# Binder design review: HPt domain-containing protein from Flavihumibacter

Target sequence: MPVMKTETFDFSAVFDSAYLLEVHDNDLNAIAEIFMTAHEQIINEIHLSKPFAERGDAESLRQRFHRIKPLWGFSGLHYWQQHVQVFEDFCCRKPDRENLKESYHRLIQQMEIGLNLLEMESNRLKNHLH

Starting binder: PPSIFAVLRSAFGEFDAAPVFEAYRGVREVLRRASGEEAARRIAEVLRRFLRDQGASDEALVQRTVRAIRRI

Predicted starting complex, target first:
Amino acid sequence: MPVMKTETFDFSAVFDSAYLLEVHDNDLNAIAEIFMTAHEQIINEIHLSKPFAERGDAESLRQRFHRIKPLWGFSGLHYWQQHVQVFEDFCCRKPDRENLKESYHRLIQQMEIGLNLLEMESNRLKNHLH
Amino acid sequence: PPSIFAVLRSAFGEFDAAPVFEAYRGVREVLRRASGEEAARRIAEVLRRFLRDQGASDEALVQRTVRAIRRI
Repeated sequence: MPVMKTETFDFSAVFDSAYLLEVHDNDLNAIAEIFMTAHEQIINEIHLSKPFAERGDAESLRQRFHRIKPLWGFSGLHYWQQHVQVFEDFCCRKPDRENLKESYHRLIQQMEIGLNLLEMESNRLKNHLH
Repeated sequence: PPSIFAVLRSAFGEFDAAPVFEAYRGVREVLRRASGEEAARRIAEVLRRFLRDQGASDEALVQRTVRAIRRI
């Protein structure tokens, strides 16, 4: 019996489509759920991170972003995963408050771009699946 | 119908998404290599390991989740 959910989907070039299809066994519905889950948790972790950035708490910021780093990877957005890794490494060097806040805000700006791409791709994928 | 990942996320909603995703990968790997009751037993072991790694244990939840996966 035919199942329409297995039709091919042309992921935007920023996504590692070969990785996504392999890891999820070509299950486009699972990929759509993972996109929405990653989007939700990354937004929540950014929100929770704001007090730590305000007070210069590098270790707490490192721990918060360590939790979301793999979500970028599982979404096939390796560029953003790498940016989070660089930020975690920076936090390990115990930067002063001003440098930490500057780096944090630059990372947030990059993650907002990635979150928009993730939301758009999730919507494109859902529309494809109907 | 809900995906296997959606079922796991619903069942284990109090845990971080990344560990749930790793459990999901384990479930998919089992399903690539086994079926029927053998797959059900192996999936239960994946879920028990997931819970143990999170400092938890809940056999009833494991079995309910295996049943939910089997309905897919």

All structures and binding outcomes here were predicted by a computer model, not measured.

## Round 1: F21V/R25L

With F21V/R25L applied, predicted binding went up sharply. In binder helix 2, V21 kept F21's packing against target I34 and F74 but gave up target H24. L25 retained R25's contact with target V23 and added F74. Binder A17 and A18 also gained target L71, and binder Y24 reached target I34. Smaller aliphatic side chains may have let the helix settle onto this hydrophobic surface. The pair became the baseline.

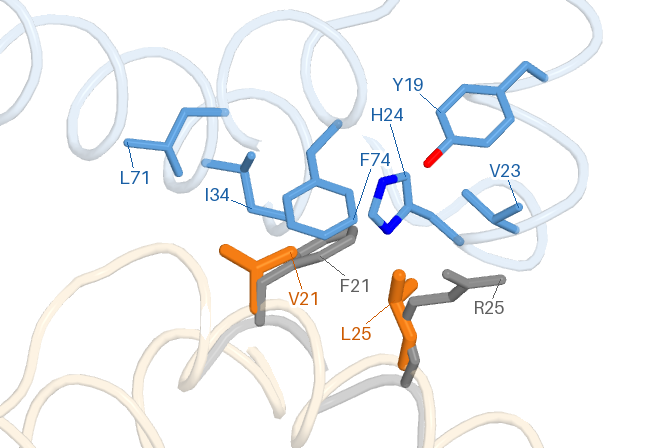
F21V/R25L, with old side chains in gray, new ones in orange, and target residues including V23, I34 and F74 in blue. Dashes in these pictures mark polar contacts in a single prediction; the discussion ignores those that don't recur across predictions.

## Round 2: A18G/E22P

A18G/E22P was evaluated next, and the prediction was strongly unfavorable. Binder A18 had rested on target P70 and L71, while binder E22 only grazed target F74. The variant could not be placed reliably, perhaps because glycine and proline both destabilized helix 2. The baseline stood.

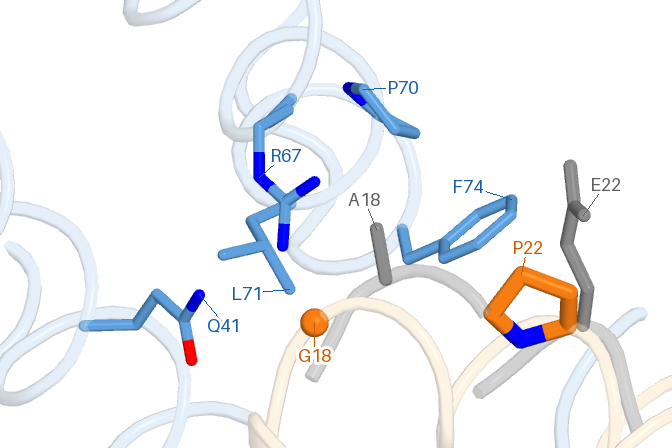
A18G/E22P beside target P70, L71 and F74.

## Round 3: D16E/A17P/R28L/R32A

Had D16E/A17P/R28L/R32A been kept, predicted binding would have been severely compromised. Binder D16 had paired with target R67, and binder A17's backbone had hydrogen-bonded to target Q41. Both binder arginines had formed salt bridges to target D25, with R28 also reaching D27. No dependable complex emerged, plausibly because the target's acidic loop lost its partners or proline disturbed the backbone bond.

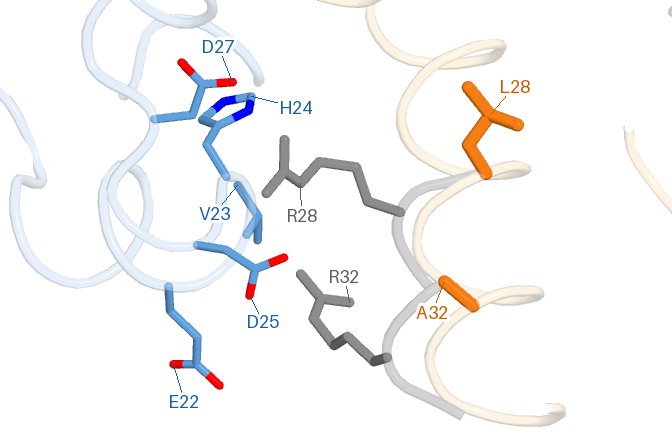
R28L/R32A laid onto the baseline pose, near target D25 and D27.

## Round 4: D16R/A17E/A18F/L25K

Given D16R/A17E/A18F/L25K, the binder was expected to bind far worse, and the set was dropped. Its placement was uncertain, but the old contacts suggested conflicts. R16 would face the like charge of target R67, E17 and F18 would crowd the alanines' site on target L71, and K25 would bring charge to target V23 and F74.

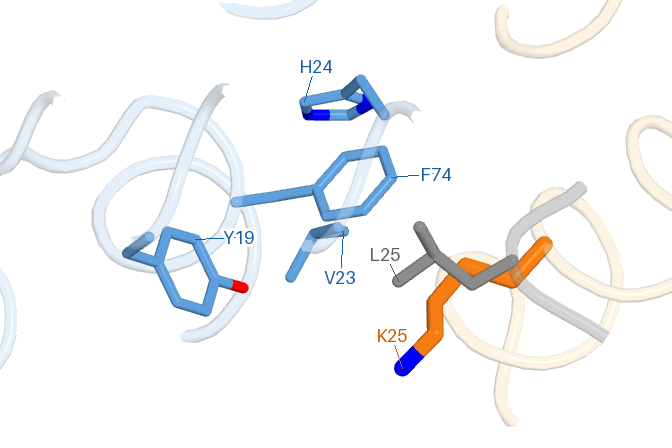
L25K beside target V23 and F74.

## Round 5: D16N/E22D

D16N/E22D was a large predicted setback and was discarded. Though conservative, it left no credible binding geometry. Asparagine removed the charge behind binder D16's salt bridge to target R67, while aspartate at the peripheral position 22 is a poorer helix former than glutamate. Either could have contributed.

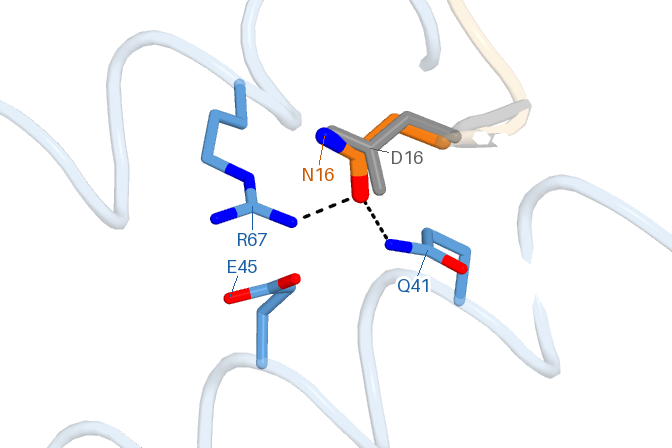
D16N near target Q41, E45 and R67.

## Round 6: S3E/F5R/V21A/R32L

Under S3E/F5R/V21A/R32L, computed binding fell steeply, leaving the baseline unchanged. Binder S3 had hydrogen-bonded to target E33, which glutamate might repel. Binder F5 and V21 had both covered target I34, and binder R32 had paired with target D25. Losing nonpolar packing and charge pairing together could explain why no clear complex formed.

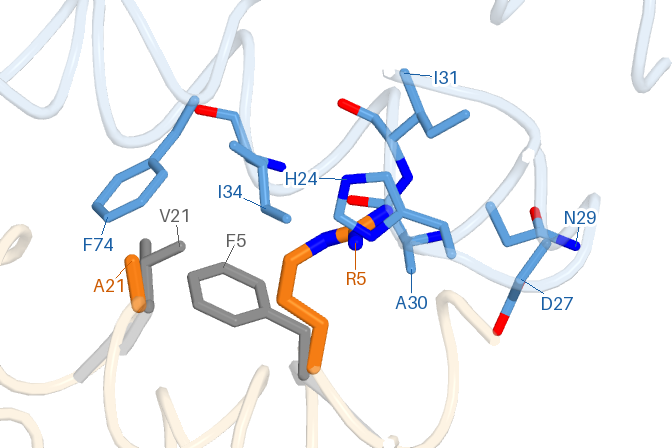
F5R/V21A superposed on the baseline pose, with target A30, I34 and F74.

## Round 7: S3Y/A18I

The computed verdict on S3Y/A18I was strongly unfavorable, and neither was retained. Small binder residues had occupied both sites, S3 against target A30 and E33, and A18 against target P70 and L71. The variant found no convincing position, suggesting that at least one site lacked room for more bulk.

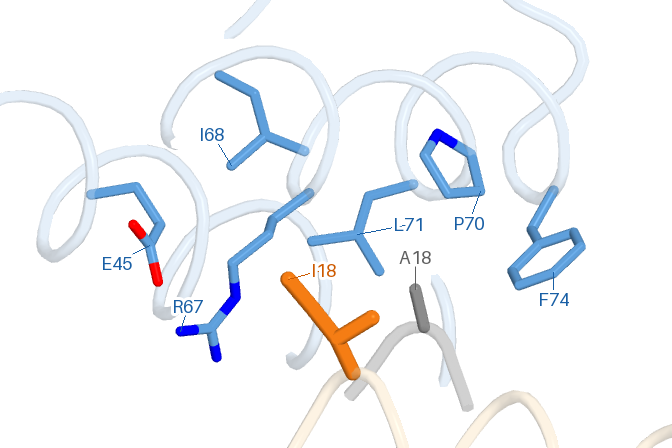
A18I near target R67, P70 and L71.

## Round 8: A6V/D16G/A17F/E22R

Adopting A6V/D16G/A17F/E22R would have badly compromised modelled binding, so the baseline stayed. Glycine removed the side chain that paired with target R67, and phenylalanine put a large ring where binder A17 met target Q41 and L71. Binder A6 had offered a backbone bond to target E33, and binder E22 very little. With the new arrangement unresolved, positions 16 and 17 were only suspects.

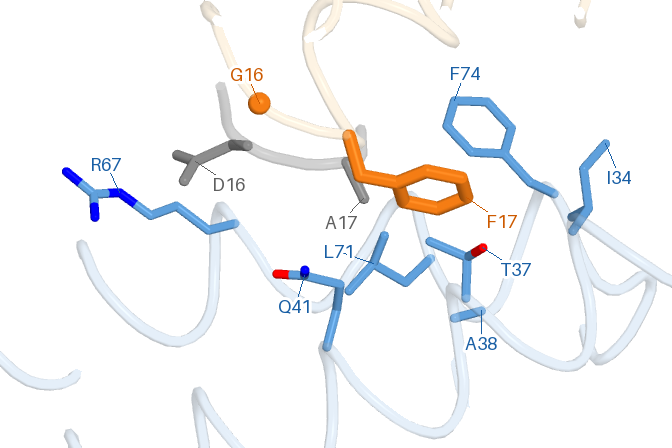
D16G/A17F beside target Q41, R67 and L71.

## Round 9: S3D/A6K/Y24W/L25F

A binder carrying S3D/A6K/Y24W/L25F was predicted to bind much worse and was set aside. Binder Y24 had hydrogen-bonded to target H24 and lain against A30 and I34, while binder L25 covered target V23 and F74. Bulkier rings may have fitted poorly, and the new charges at 3 and 6 fell near target E33. No trustworthy structure separated these possibilities.

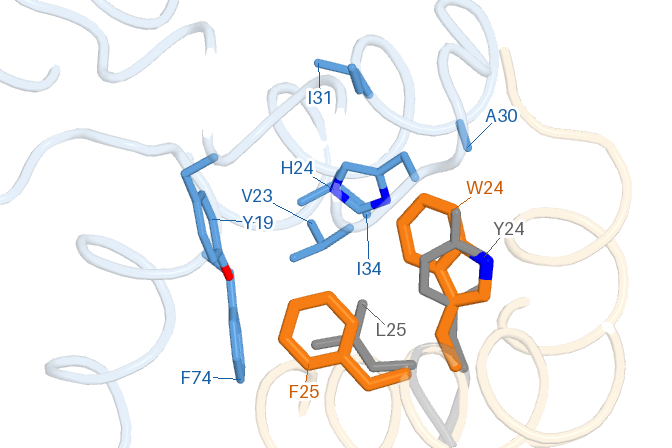
Y24W/L25F laid onto the baseline pose, among target V23, H24, I34 and F74.

## Round 10: S3N/D16F/V21F/L25R

S3N/D16F/V21F/L25R was a major computed setback and was not kept. It reversed round 1, removed the salt bridge to target R67 and replaced the serine bonded to target E33. Unlike the starting binder, it had no well-defined placement, hinting that position 3 or 16 added to the damage.

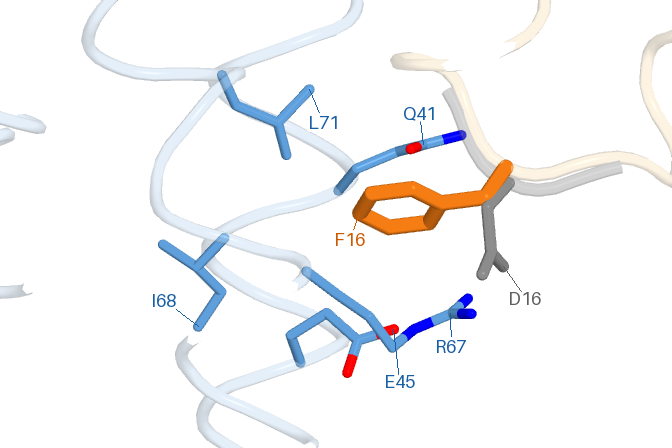
D16F near target Q41, E45 and R67.

## Round 11: R9Q/Y24V/L25F/R32K

When R9Q/Y24V/L25F/R32K was applied, predicted binding dropped far below the baseline, which stood. Binder R9 had touched target T37, and binder L25 target V23 and F74. Valine could not reproduce binder Y24's hydrogen bond to target H24. Lysine preserved R32's charge, but perhaps not its bonds to the backbone of target E22 and V23. The new contacts were too uncertain to read.

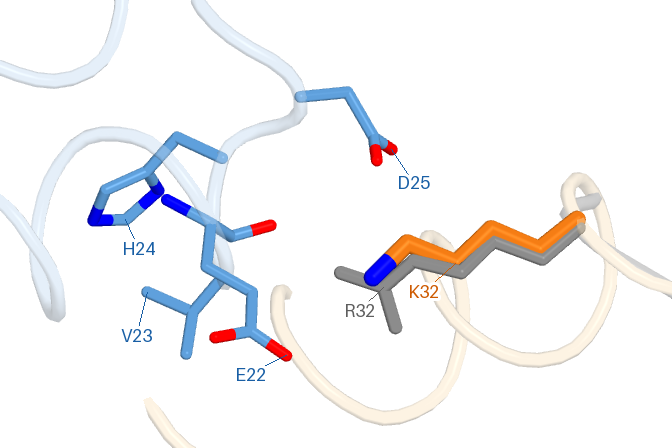
R32K overlaid on the baseline pose, with target E22, V23 and D25.

## Round 12: F5M/D16N/E22Y/Y24L

Evaluation of F5M/D16N/E22Y/Y24L gave a strongly unfavorable prediction, and it went no further. M5 stayed hydrophobic at the site facing target I34, and binder E22 had contributed little contact. Removing the charge opposite target R67 and the hydroxyl near target H24 seemed likelier reasons that no reliable complex appeared.

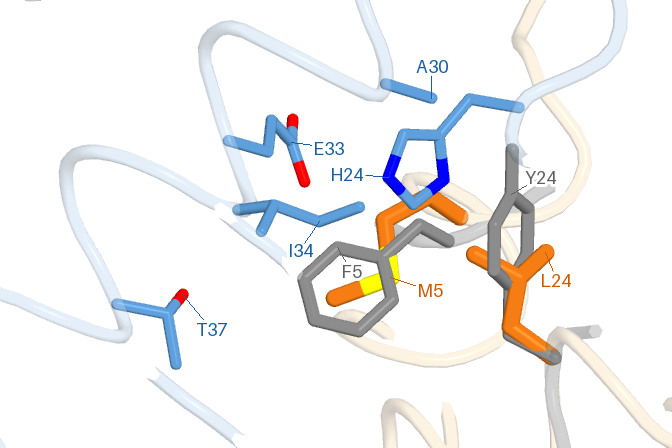
F5M/Y24L beside target H24, E33, I34 and T37.

## Round 13: S3N/V21F

Had S3N/V21F been adopted, predicted binding would have suffered, though less drastically. N3 still touched target A30 but lost serine's hydrogen bond to E33. F21 kept target I34 and F74 and added L71. However, binder A18 lost target L71, binder L25 lost target V23, and binder A6 traded its backbone bond to target E33 for packing. The ring may have gained its contact by propping its neighbors away.

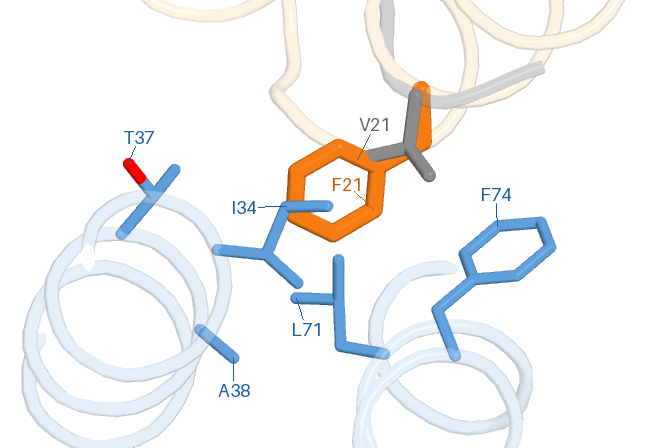
V21F among target I34, L71 and F74.

## Round 14: D16Y/Y24H/L25F/R28Q

With D16Y/Y24H/L25F/R28Q, the binder was expected to bind far more weakly, and the baseline held. The set removed the salt bridge partners of target R67, D25 and D27, and reshaped the residues lying against target H24, I34, V23 and F74. Any of these changes might explain why its placement became uncertain.

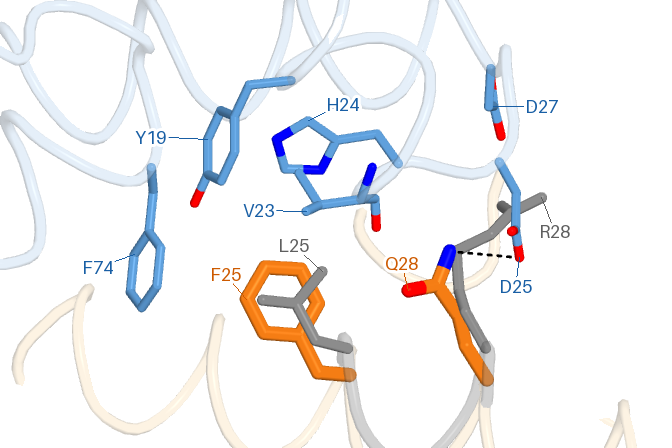
L25F/R28Q near target V23, D25, D27 and F74.

## Round 15: S3N/A17I

S3N/A17I was modelled as a severe setback and was rejected. Binder S3 had bonded to target E33, and binder A17 had nestled against target Q41 and L71. S3N had allowed a defined complex in round 13, but none emerged here, pointing tentatively to crowding by the branched isoleucine.

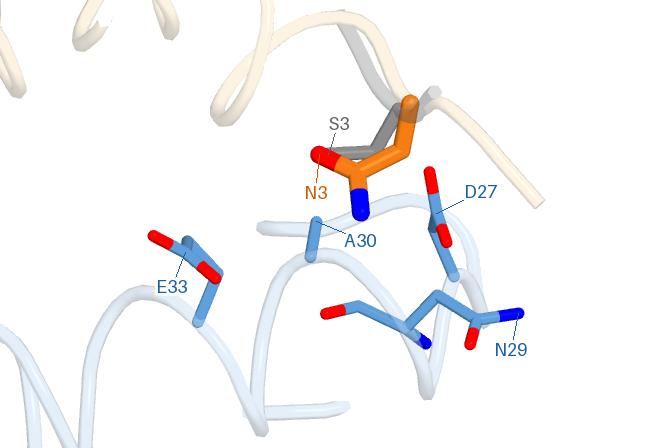
S3N beside target A30 and E33.

## Round 16: F5M/A6G/G13P/E59D

Once F5M/A6G/G13P/E59D was applied, predicted binding went up, giving a new baseline. In binder helix 1, M5 kept target E33 and I34 but released T37, and G6 preserved the backbone bond to target E33. Binder R9 gained a hydrogen bond to target T37 and a salt bridge to E40, possibly helped by the ring's removal. Binder S3 and R28 lost packing against target A30 and D25, respectively. P13 in a binder loop and D59 in helix 4 made no lasting target contact, and no single substitution could be credited.

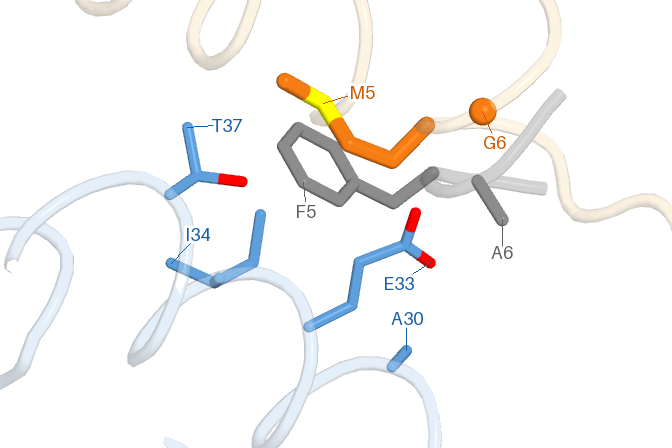
F5M/A6G beside target E33, I34 and T37.

## Round 17: E29Q/A40S/R42E/A60P

The computed call on E29Q/A40S/R42E/A60P was favorable, and all four were kept. These positions in binder helices 2, 3 and 4 had no persistent target contact before or after, and binder G6 lost its backbone bond to target E33. The contacts did not explain the gain.

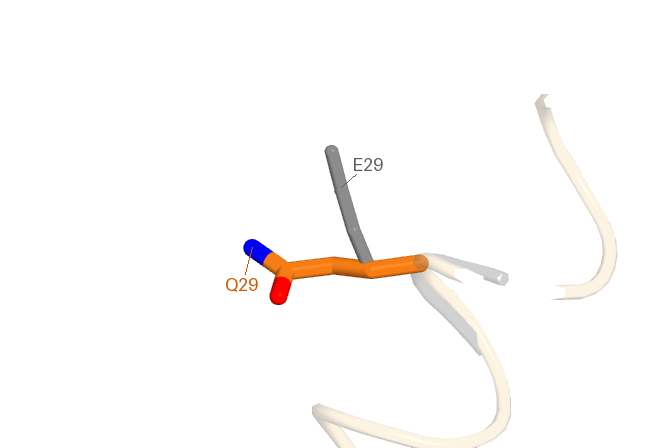
E29Q, with no target residue close enough to be drawn.

## The final design and what the target favors

The round 17 design was best overall, with far better predicted binding than the start and a confidently modelled interface. It combined the substitutions of rounds 1, 16 and 17.

Final binder: PPSIMGVLRSAFPEFDAAPVVEAYLGVRQVLRRASGEEASREIAEVLRRFLRDQGASDDPLVQRTVRAIRRI

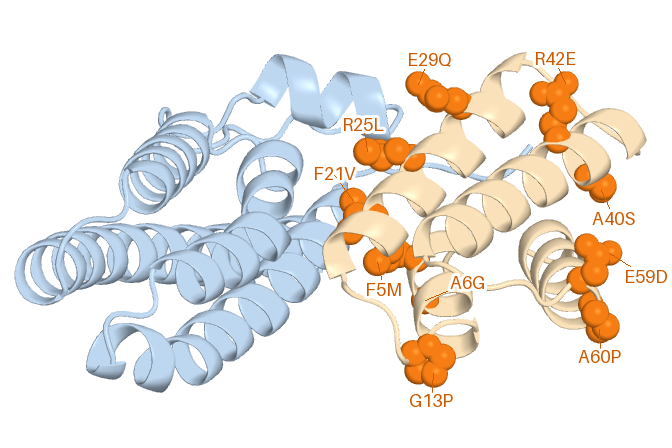
The final complex, with the target pale blue, the binder pale orange and side chains that differ from the start as orange spheres.

The predictions favored a compact hydrophobic face on binder helix 2: alanines at 17 and 18 against target L71, valine at 21 against I34 and F74, leucine at 25 against V23 and F74, and tyrosine at 24 to cover I34 and bond to H24.

Around that face they favored complementary charges: binder D16 for target R67, binder R28 and R32 for the target's D25/D27 loop and nearby backbone, and binder R9 for target E40. Binder S3 supplied a small hydrogen-bonding partner for target E33, and binder M5 nonpolar cover for target I34.

Variants that enlarged 17, 18 or 21, removed the charges at 16, 28 or 32, replaced S3, Y24 or L25, or put glycine or proline into helix 2 all fared worse. Because every round combined substitutions, these preferences remained inferences about individual positions.